The target is an acyl-CoA transferase from Alphaproteobacteria.

Target sequence: MSKRLDVLTAVRALVKAALPAADVFGLEPGDEAPARISPGGRVVIRTGDMVETDVDLSPVFYWYDHRIPLEFTAPSEEALDAMFVAIGTAVDADRTLGGLCEWIEPTGPMTEDLHVAGGSSPRGGDTAIVASYGTPNPLT

Starting nanobody, numbered sequentially along its chain: QLQLVESGGGLVQAGGSMRLSCAASGSISYSGIGWHRQAPGKQRELVAAIRFGRTRYDDSVKGRFTISRDNTKNTVYLQMNSLKVEDTAVYYCARRNLQTLEYAYWGQGTQVTVSS

Predicted structure:
Amino acid sequence: MSKRLDVLTAVRALVKAALPAADVFGLEPGDEAPARISPGGRVVIRTGDMVETDVDLSPVFYWYDHRIPLEFTAPSEEALDAMFVAIGTAVDADRTLGGLCEWIEPTGPMTEDLHVAGGSSPRGGDTAIVASYGTPNPLT
Amino acid sequence: QLQLVESGGGLVQAGGSMRLSCAASGSISYSGIGWHRQAPGKQRELVAAIRFGRTRYDDSVKGRFTISRDNTKNTVYLQMNSLKVEDTAVYYCARRNLQTLEYAYWGQGTQVTVSS
């Protein structure tokens, strides 16, 4: 498996461990988010993009920042905030992803009201984990 | 927005040691920071760089200089041992722009003079 996929898998594991009451989707075949959310909320993990940040030349080695989007939906603002805090706490507890990365860094959240007719509005929010790591080949 | 201020320079005899500090106005735990130097009539050159736990050194200083970082003080250090007259220069620290891969946000520099 590529380093990229190993990192994505480890981020998914971190999210699942930090949010045991949430439904976690993404990164797996047939992994579809249902229209209704559970009381523990929902996180959708996207594969994101890698940006090359450095190249060693002797021997050749490539360094990346890999932005891994996390898309949150929660039944209330309080539930959404609790999900963000749990992710932030989990990142603080393991800044190297078990030694898989040089560093992982969360981004500040972007939030918006999700307009739902006739009831309490669920809350949506996006953040990301930026994983910094390197490989000897961009495709491995 | 980020400010970097160098300190610790001065006059030292060849064979001596000196530690430079690069104090940042904000968190540097994510940043790539490089120490550079510019001798009179010479181009500015990268001496040492650090990001996370990864360090790099110019061949002319390997084994003599050590770059380190204290995230709680938002400070990057350059420990310079076994100093030579050719190490005489103004030393600058700068943050790497991760989009362009060039160094920016230069401090004003600190003079290091190594006398024989």

Every structure and binding outcome described here is a computational prediction, not a measurement.

The first mutant changes the binder's tyrosine 30 to threonine, glycine 32 to tyrosine and arginine 56 to lysine. Predicted affinity increases, and this becomes the current lead. In CDR1, Thr30 still rests against target Glu105 but gives up the tyrosine's hydrogen bond to Asp65 and contact with Trp103. Where glycine had no stable partner, Tyr32 lies against target Asp54 and hydrogen-bonds to it. In CDR2, Lys56 preserves the salt bridges to target Asp54 and Asp56. This mutant alone cannot apportion the credit.

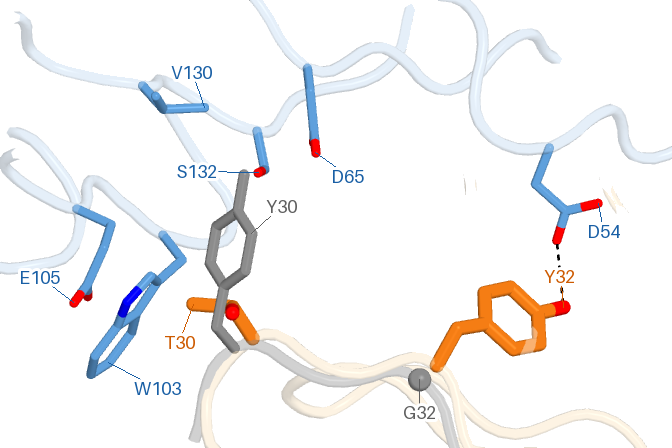
Tyrosine 30 to threonine and glycine 32 to tyrosine, with old side chains gray, new ones orange and target residues, including Asp54, Asp65 and Glu105, blue. In every panel, a dashed line is a polar contact in that particular model; the discussion ignores those that don't recur across predictions.

Changing threonine 30 to isoleucine, phenylalanine 52 to valine and arginine 54 to serine gives a much poorer predicted binder, with no reliable placement on the target. In the lead, Phe52 sits against target Glu102, Trp103 and Ser132, while Arg54 forms salt bridges with target Asp54 and Glu102 and leans on Trp63. The shorter replacements probably cannot maintain these contacts.

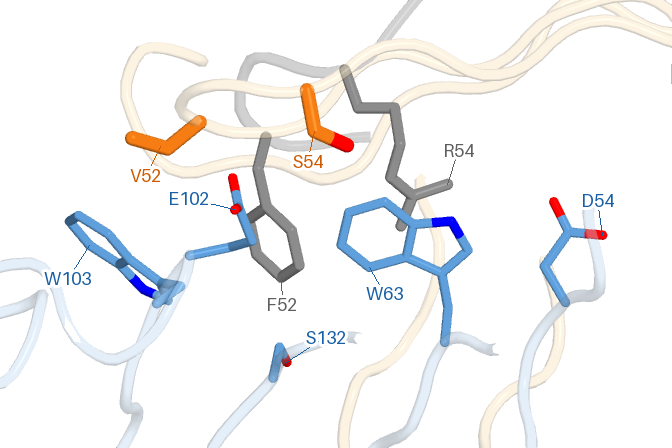
Phenylalanine 52 to valine and arginine 54 to serine, near target Asp54, Trp63, Glu102 and Trp103.

The next mutant combines tyrosine 32 to glycine, glycine 53 to serine and lysine 56 to arginine. The predicted effect is strongly negative, and the binding mode becomes uncertain. Tyr32's hydrogen bond to target Asp54 is gone, yet the starting design managed with Gly32 and Arg56. Ser53 is therefore a suspect, since CDR2 may need glycine's backbone freedom.

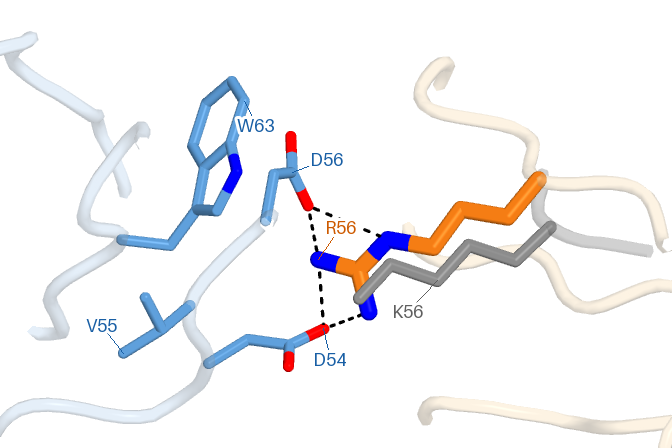
Lysine 56 to arginine, beside target Asp54, Val55 and Asp56.

Together, arginine 51 to tyrosine, arginine 54 to asparagine and lysine 56 to tryptophan are predicted to diminish binding sharply. No convincing complex emerges. The lead's Arg51 pairs with target Asp65, and the other two basic residues serve target Asp54, Asp56 and Glu102. Neutral replacements presumably leave this acidic patch without its countercharges.

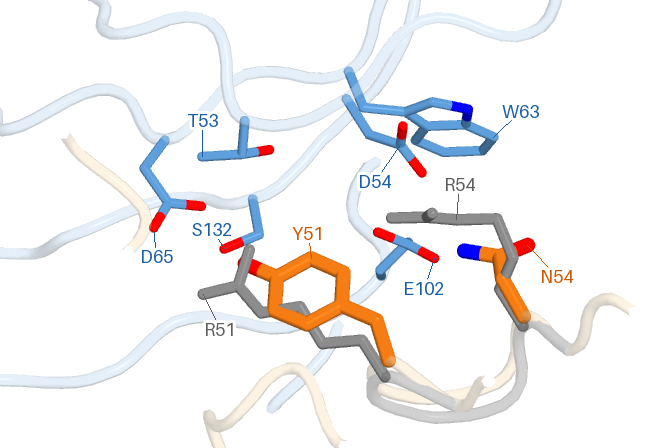
Arginine 51 to tyrosine and arginine 54 to asparagine, overlaid on the lead's pose near target Asp54, Asp65 and Glu102.

Threonine 30 to tyrosine, made alone, is expected to hurt, so the lead keeps Thr30. Tyrosine recovers its hydrogen bond to target Asp65 and its contact with Trp103 while still touching Glu105. These contacts do not explain the loss, a reminder that a side chain can touch more of the target without improving the design.

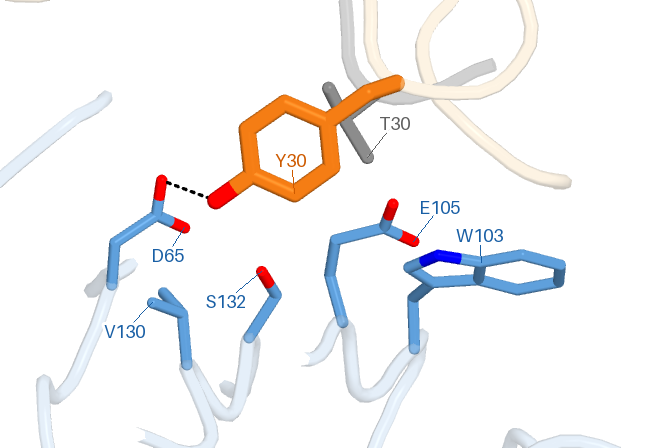
Threonine 30 to tyrosine, with target Asp65, Trp103 and Glu105.

In CDR3, arginine 96 to leucine leaves predicted affinity about the same and is not adopted. A salt bridge to target Asp54 gives way to a glancing contact with Thr53. The bridge may be dispensable because the binder's Tyr32, Arg54 and Lys56 already engage that aspartate.

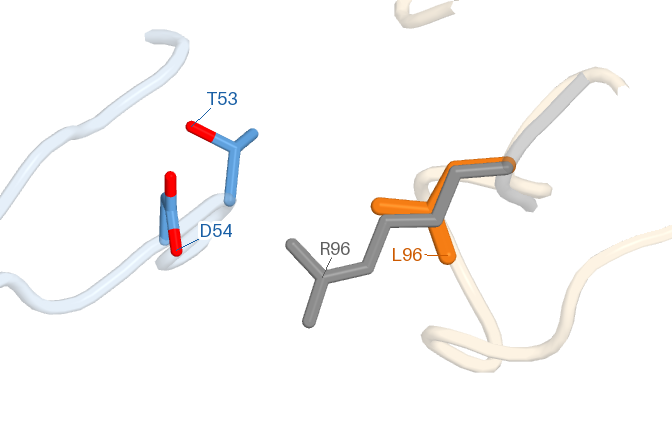
Arginine 96 to leucine, with target Thr53 and Asp54.

With threonine 30 to asparagine, tyrosine 32 to glycine and lysine 56 to arginine, predicted affinity decreases. Asn30 still meets target Glu105, and Arg56 keeps the bridges to target Asp54 and Asp56. Gly32, however, offers nothing in place of the tyrosine's packing and hydrogen bond, a plausible cause that this mutant does not isolate.

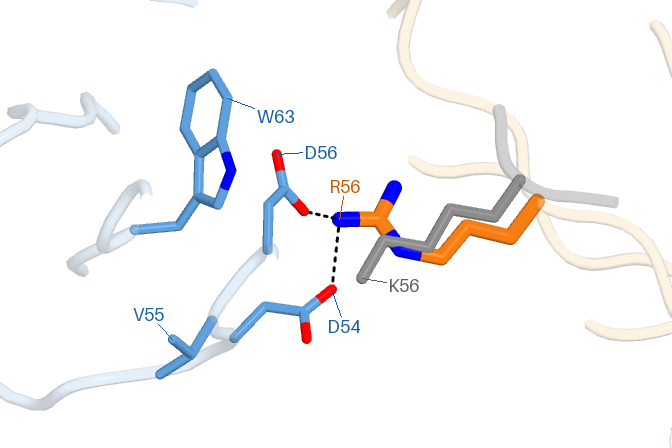
Lysine 56 to arginine, near target Asp54, Asp56 and Trp63.

Tyrosine 32 to glycine, arginine 96 to tyrosine and alanine 104 to aspartate are together expected to hurt greatly. The mutant has no dependable docking position. In the lead, Tyr32 and Arg96 both engage target Asp54, while Ala104 has no lasting contact. Removing both partners may cost much more than removing the arginine alone.

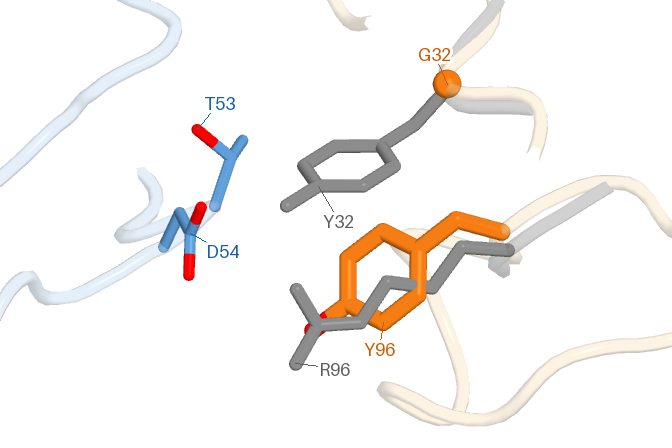
Arginine 96 to tyrosine and tyrosine 32 to glycine, overlaid on the lead's pose beside target Thr53 and Asp54.

The single substitution arginine 51 to threonine makes a far poorer predicted binder, whose placement is unresolved. Short, neutral threonine cannot reproduce the salt bridge to target Asp65. Compare the binder's Arg96: both arginines form salt bridges, but only Arg51 appears to be an anchor.

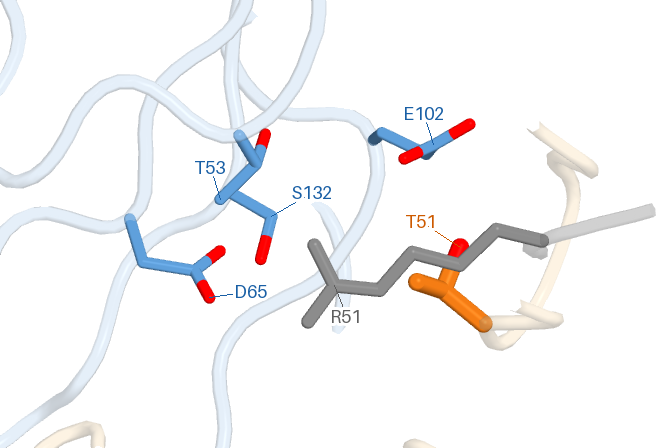
Arginine 51 to threonine, with target Thr53, Asp65 and Glu102.

For phenylalanine 52 to tryptophan, arginine 54 to glutamate and leucine 98 to serine, the predicted effect is strongly negative. There is no trustworthy complex, so we reason from the lead. Glutamate would face the like charges of target Asp54 and Glu102, tryptophan may crowd the site by target Trp103, and serine offers less surface than leucine to target Thr53.

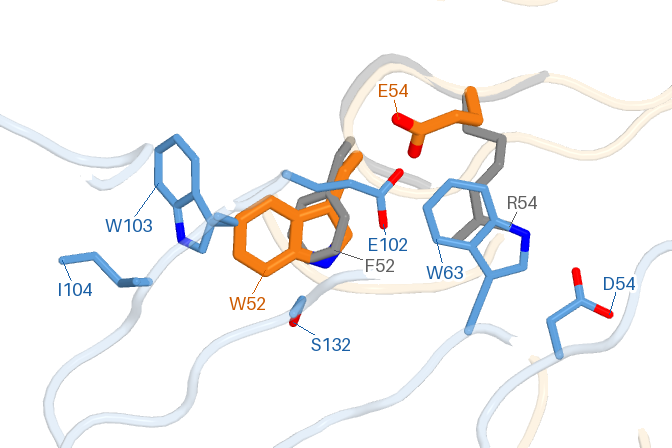
Phenylalanine 52 to tryptophan and arginine 54 to glutamate, overlaid on the lead's pose near target Asp54, Glu102 and Trp103.

Leucine 101 to arginine is predicted to boost binding and joins the current lead. Leucine rested against target Thr53, whereas arginine forms a salt bridge with target Glu52. The binder's Arg96 also gains a hydrogen bond to the backbone of target Thr53. The benefit probably comes from extending charge complementarity to another acidic residue.

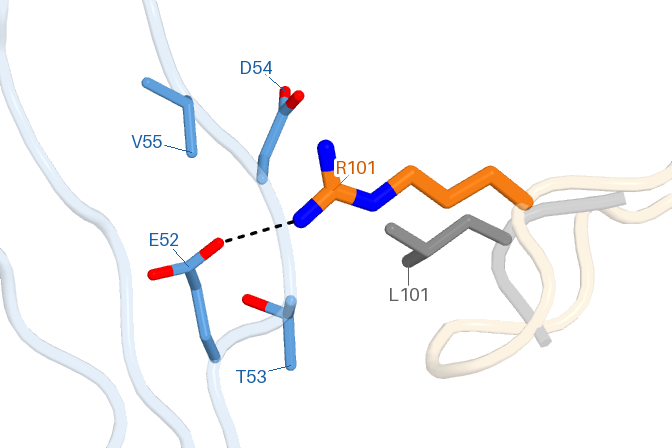
Leucine 101 to arginine, beside target Glu52 and Thr53.

A mutant carrying tyrosine 32 to arginine, phenylalanine 52 to glutamate and glutamine 99 to isoleucine shows a large decrease in predicted affinity and no well-defined fit. The lead's Gln99 only grazes target Val51, so the lost rings are likelier causes. Tyrosine's fit against target Asp54 disappears, and a carboxylate replaces phenylalanine next to target Glu102.

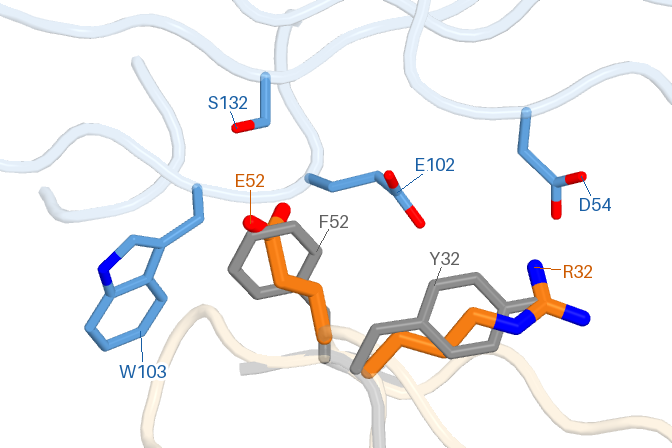
Tyrosine 32 to arginine and phenylalanine 52 to glutamate, overlaid on the lead's pose near target Asp54, Glu102 and Trp103.

Alanine 104 to aspartate has an essentially neutral predicted effect, and the lead retains alanine. Neither side chain holds a contact with the target. Negative charge thus seems tolerable where it stays clear of the acidic surface.

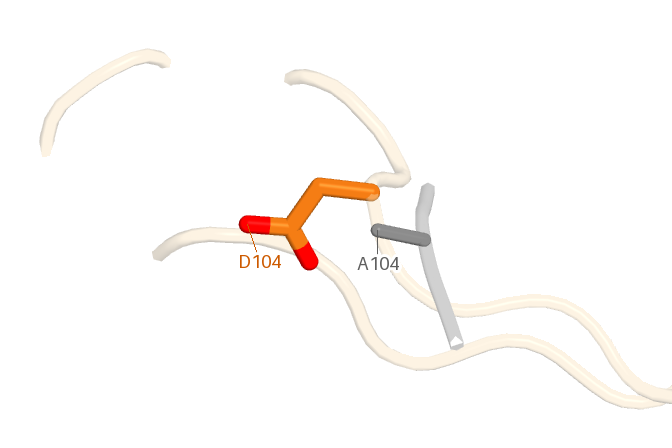
Alanine 104 to aspartate, with no target residue close enough to draw.

Combining serine 29 to valine, phenylalanine 52 to serine and leucine 98 to valine is predicted to diminish binding greatly, leaving the orientation in doubt. The lead's Ser29 has no regular partner. More likely, serine cannot fill the ring's place against target Trp103, or valine falls short of target Thr53.

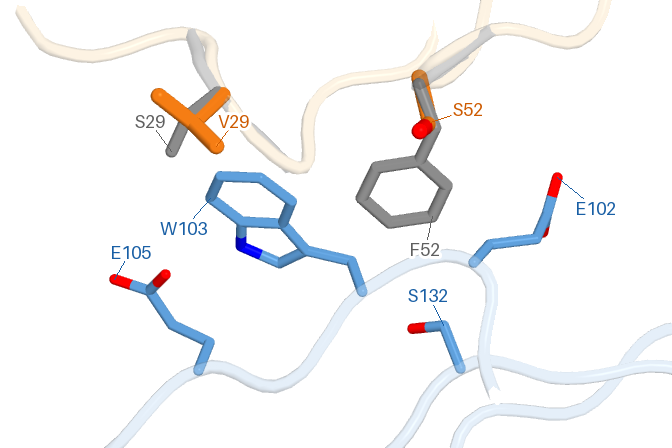
Phenylalanine 52 to serine and serine 29 to valine, overlaid on the lead's pose near target Glu102, Trp103 and Glu105.

Threonine 30 to tryptophan, arginine 51 to histidine and arginine 101 to asparagine yield a much poorer predicted binder that cannot be placed reliably. The charges that paired with target Asp65 and Glu52 are removed, and a bulky ring arrives beside target Glu105. The outcome agrees with the single substitutions at all three positions.

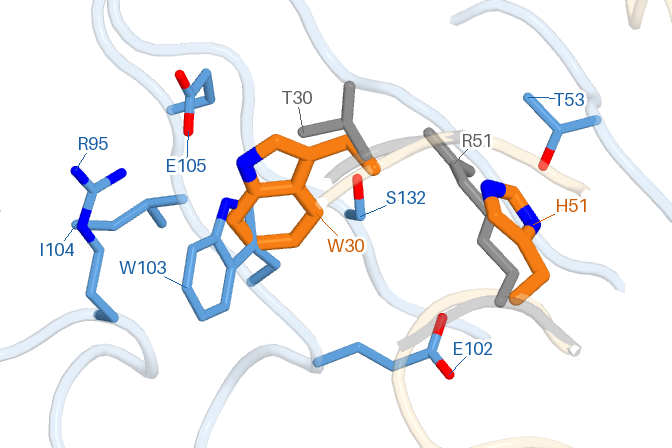
Threonine 30 to tryptophan and arginine 51 to histidine, overlaid on the lead's pose near target Glu102, Trp103 and Glu105.

The combination of arginine 96 to leucine, leucine 98 to phenylalanine and glutamine 99 to glutamate is expected to help, and it becomes the current lead. Leu96 only brushes target Thr53, losing the backbone hydrogen bond there and the bridge to Asp54. Glu99 loses a faint contact with target Val51. Phe98 lies against target Thr53 as leucine did. Its broader ring may fit better, but the contacts do not clearly explain the gain.

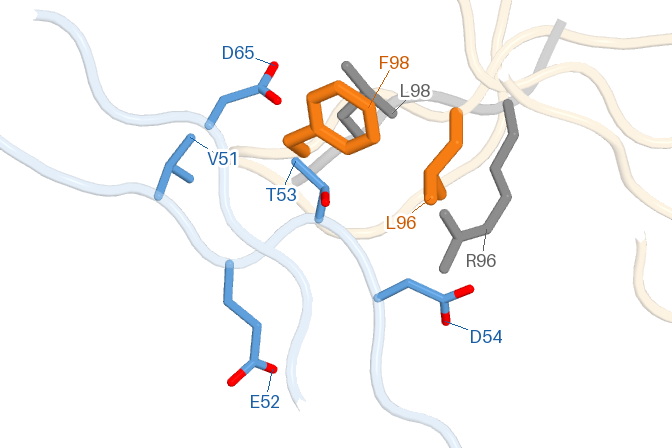
Leucine 98 to phenylalanine and arginine 96 to leucine, with target Val51, Glu52, Thr53 and Asp54.

After lysine 56 to arginine, phenylalanine 98 to leucine and arginine 101 to leucine, predicted affinity decreases. Like the lead's lysine, Arg56 bridges target Asp54 and Asp56 and hydrogen-bonds to the Val55 backbone, though it loses packing against Asp54. Leu98 still meets target Thr53, which Leu101 only skims. The lost bridge to target Glu52 probably contributes, given Arg101's earlier benefit alone.

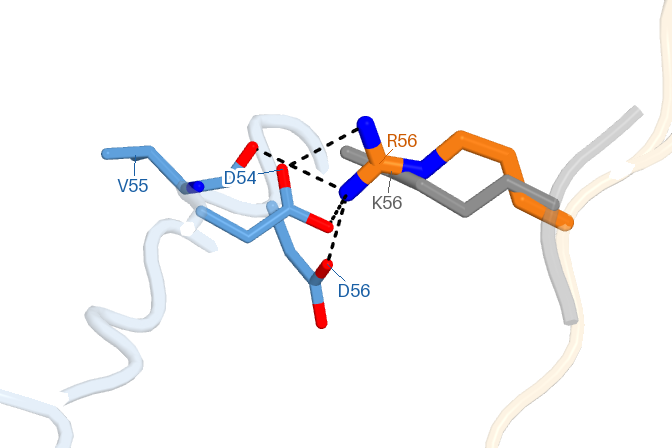
Lysine 56 to arginine, with target Asp54, Val55 and Asp56.

Phenylalanine 52 to lysine is expected to hurt severely, and no credible bound arrangement remains. Lysine might seem suited to target Glu102, but it lacks the flat ring that lies against that residue, Trp103 and Ser132. Shape and nonpolar packing appear to matter more here than charge.

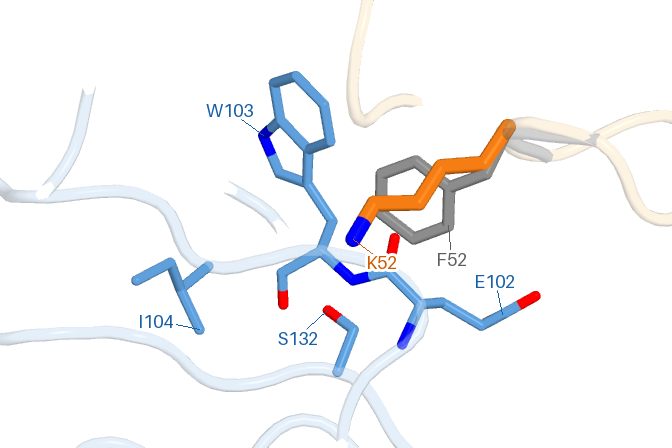
Phenylalanine 52 to lysine, overlaid on the lead's pose near target Glu102, Trp103 and Ser132.

The best design carries Thr30, Tyr32, Lys56, Leu96, Phe98, Glu99 and Arg101. It is a far better predicted binder than the starting nanobody, with a confidently modelled interface.

Final sequence: QLQLVESGGGLVQAGGSMRLSCAASGSISTSYIGWHRQAPGKQRELVAAIRFGRTKYDDSVKGRFTISRDNTKNTVYLQMNSLKVEDTAVYYCARLNFETREYAYWGQGTQVTVSS

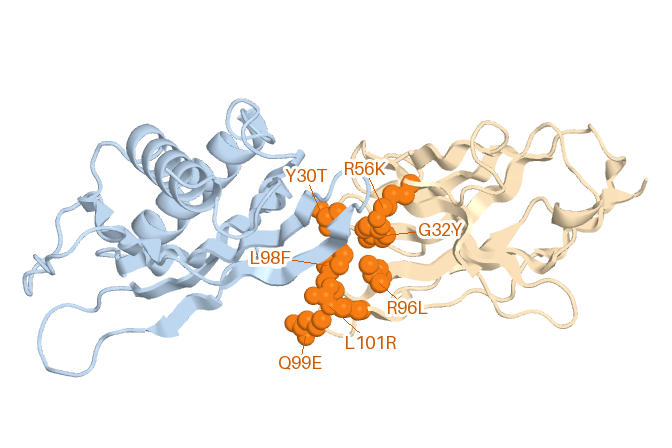
The whole final complex, with the target pale blue, the binder pale orange and side chains that differ from the start as orange spheres.

Against these acidic strands, the predictions favor well-placed positive charges: binder Arg51 for target Asp65, Arg54 for target Asp54 and Glu102, Lys56 for target Asp54 and Asp56, and Arg101 for target Glu52. They also favor Phe52's ring against target Trp103, a compact Thr30 by target Glu105, a hydrogen-bonding Tyr32 at target Asp54 and Phe98 over target Thr53. Single substitutions support the choices at binder positions 30, 51, 52 and 101, while the others rest on contacts and combined changes. Binder positions 96 and 104 show some tolerance. The predictions argue against stripping CDR2 of its basic residues, putting a large ring at position 30, or replacing Phe52, even with a positive charge.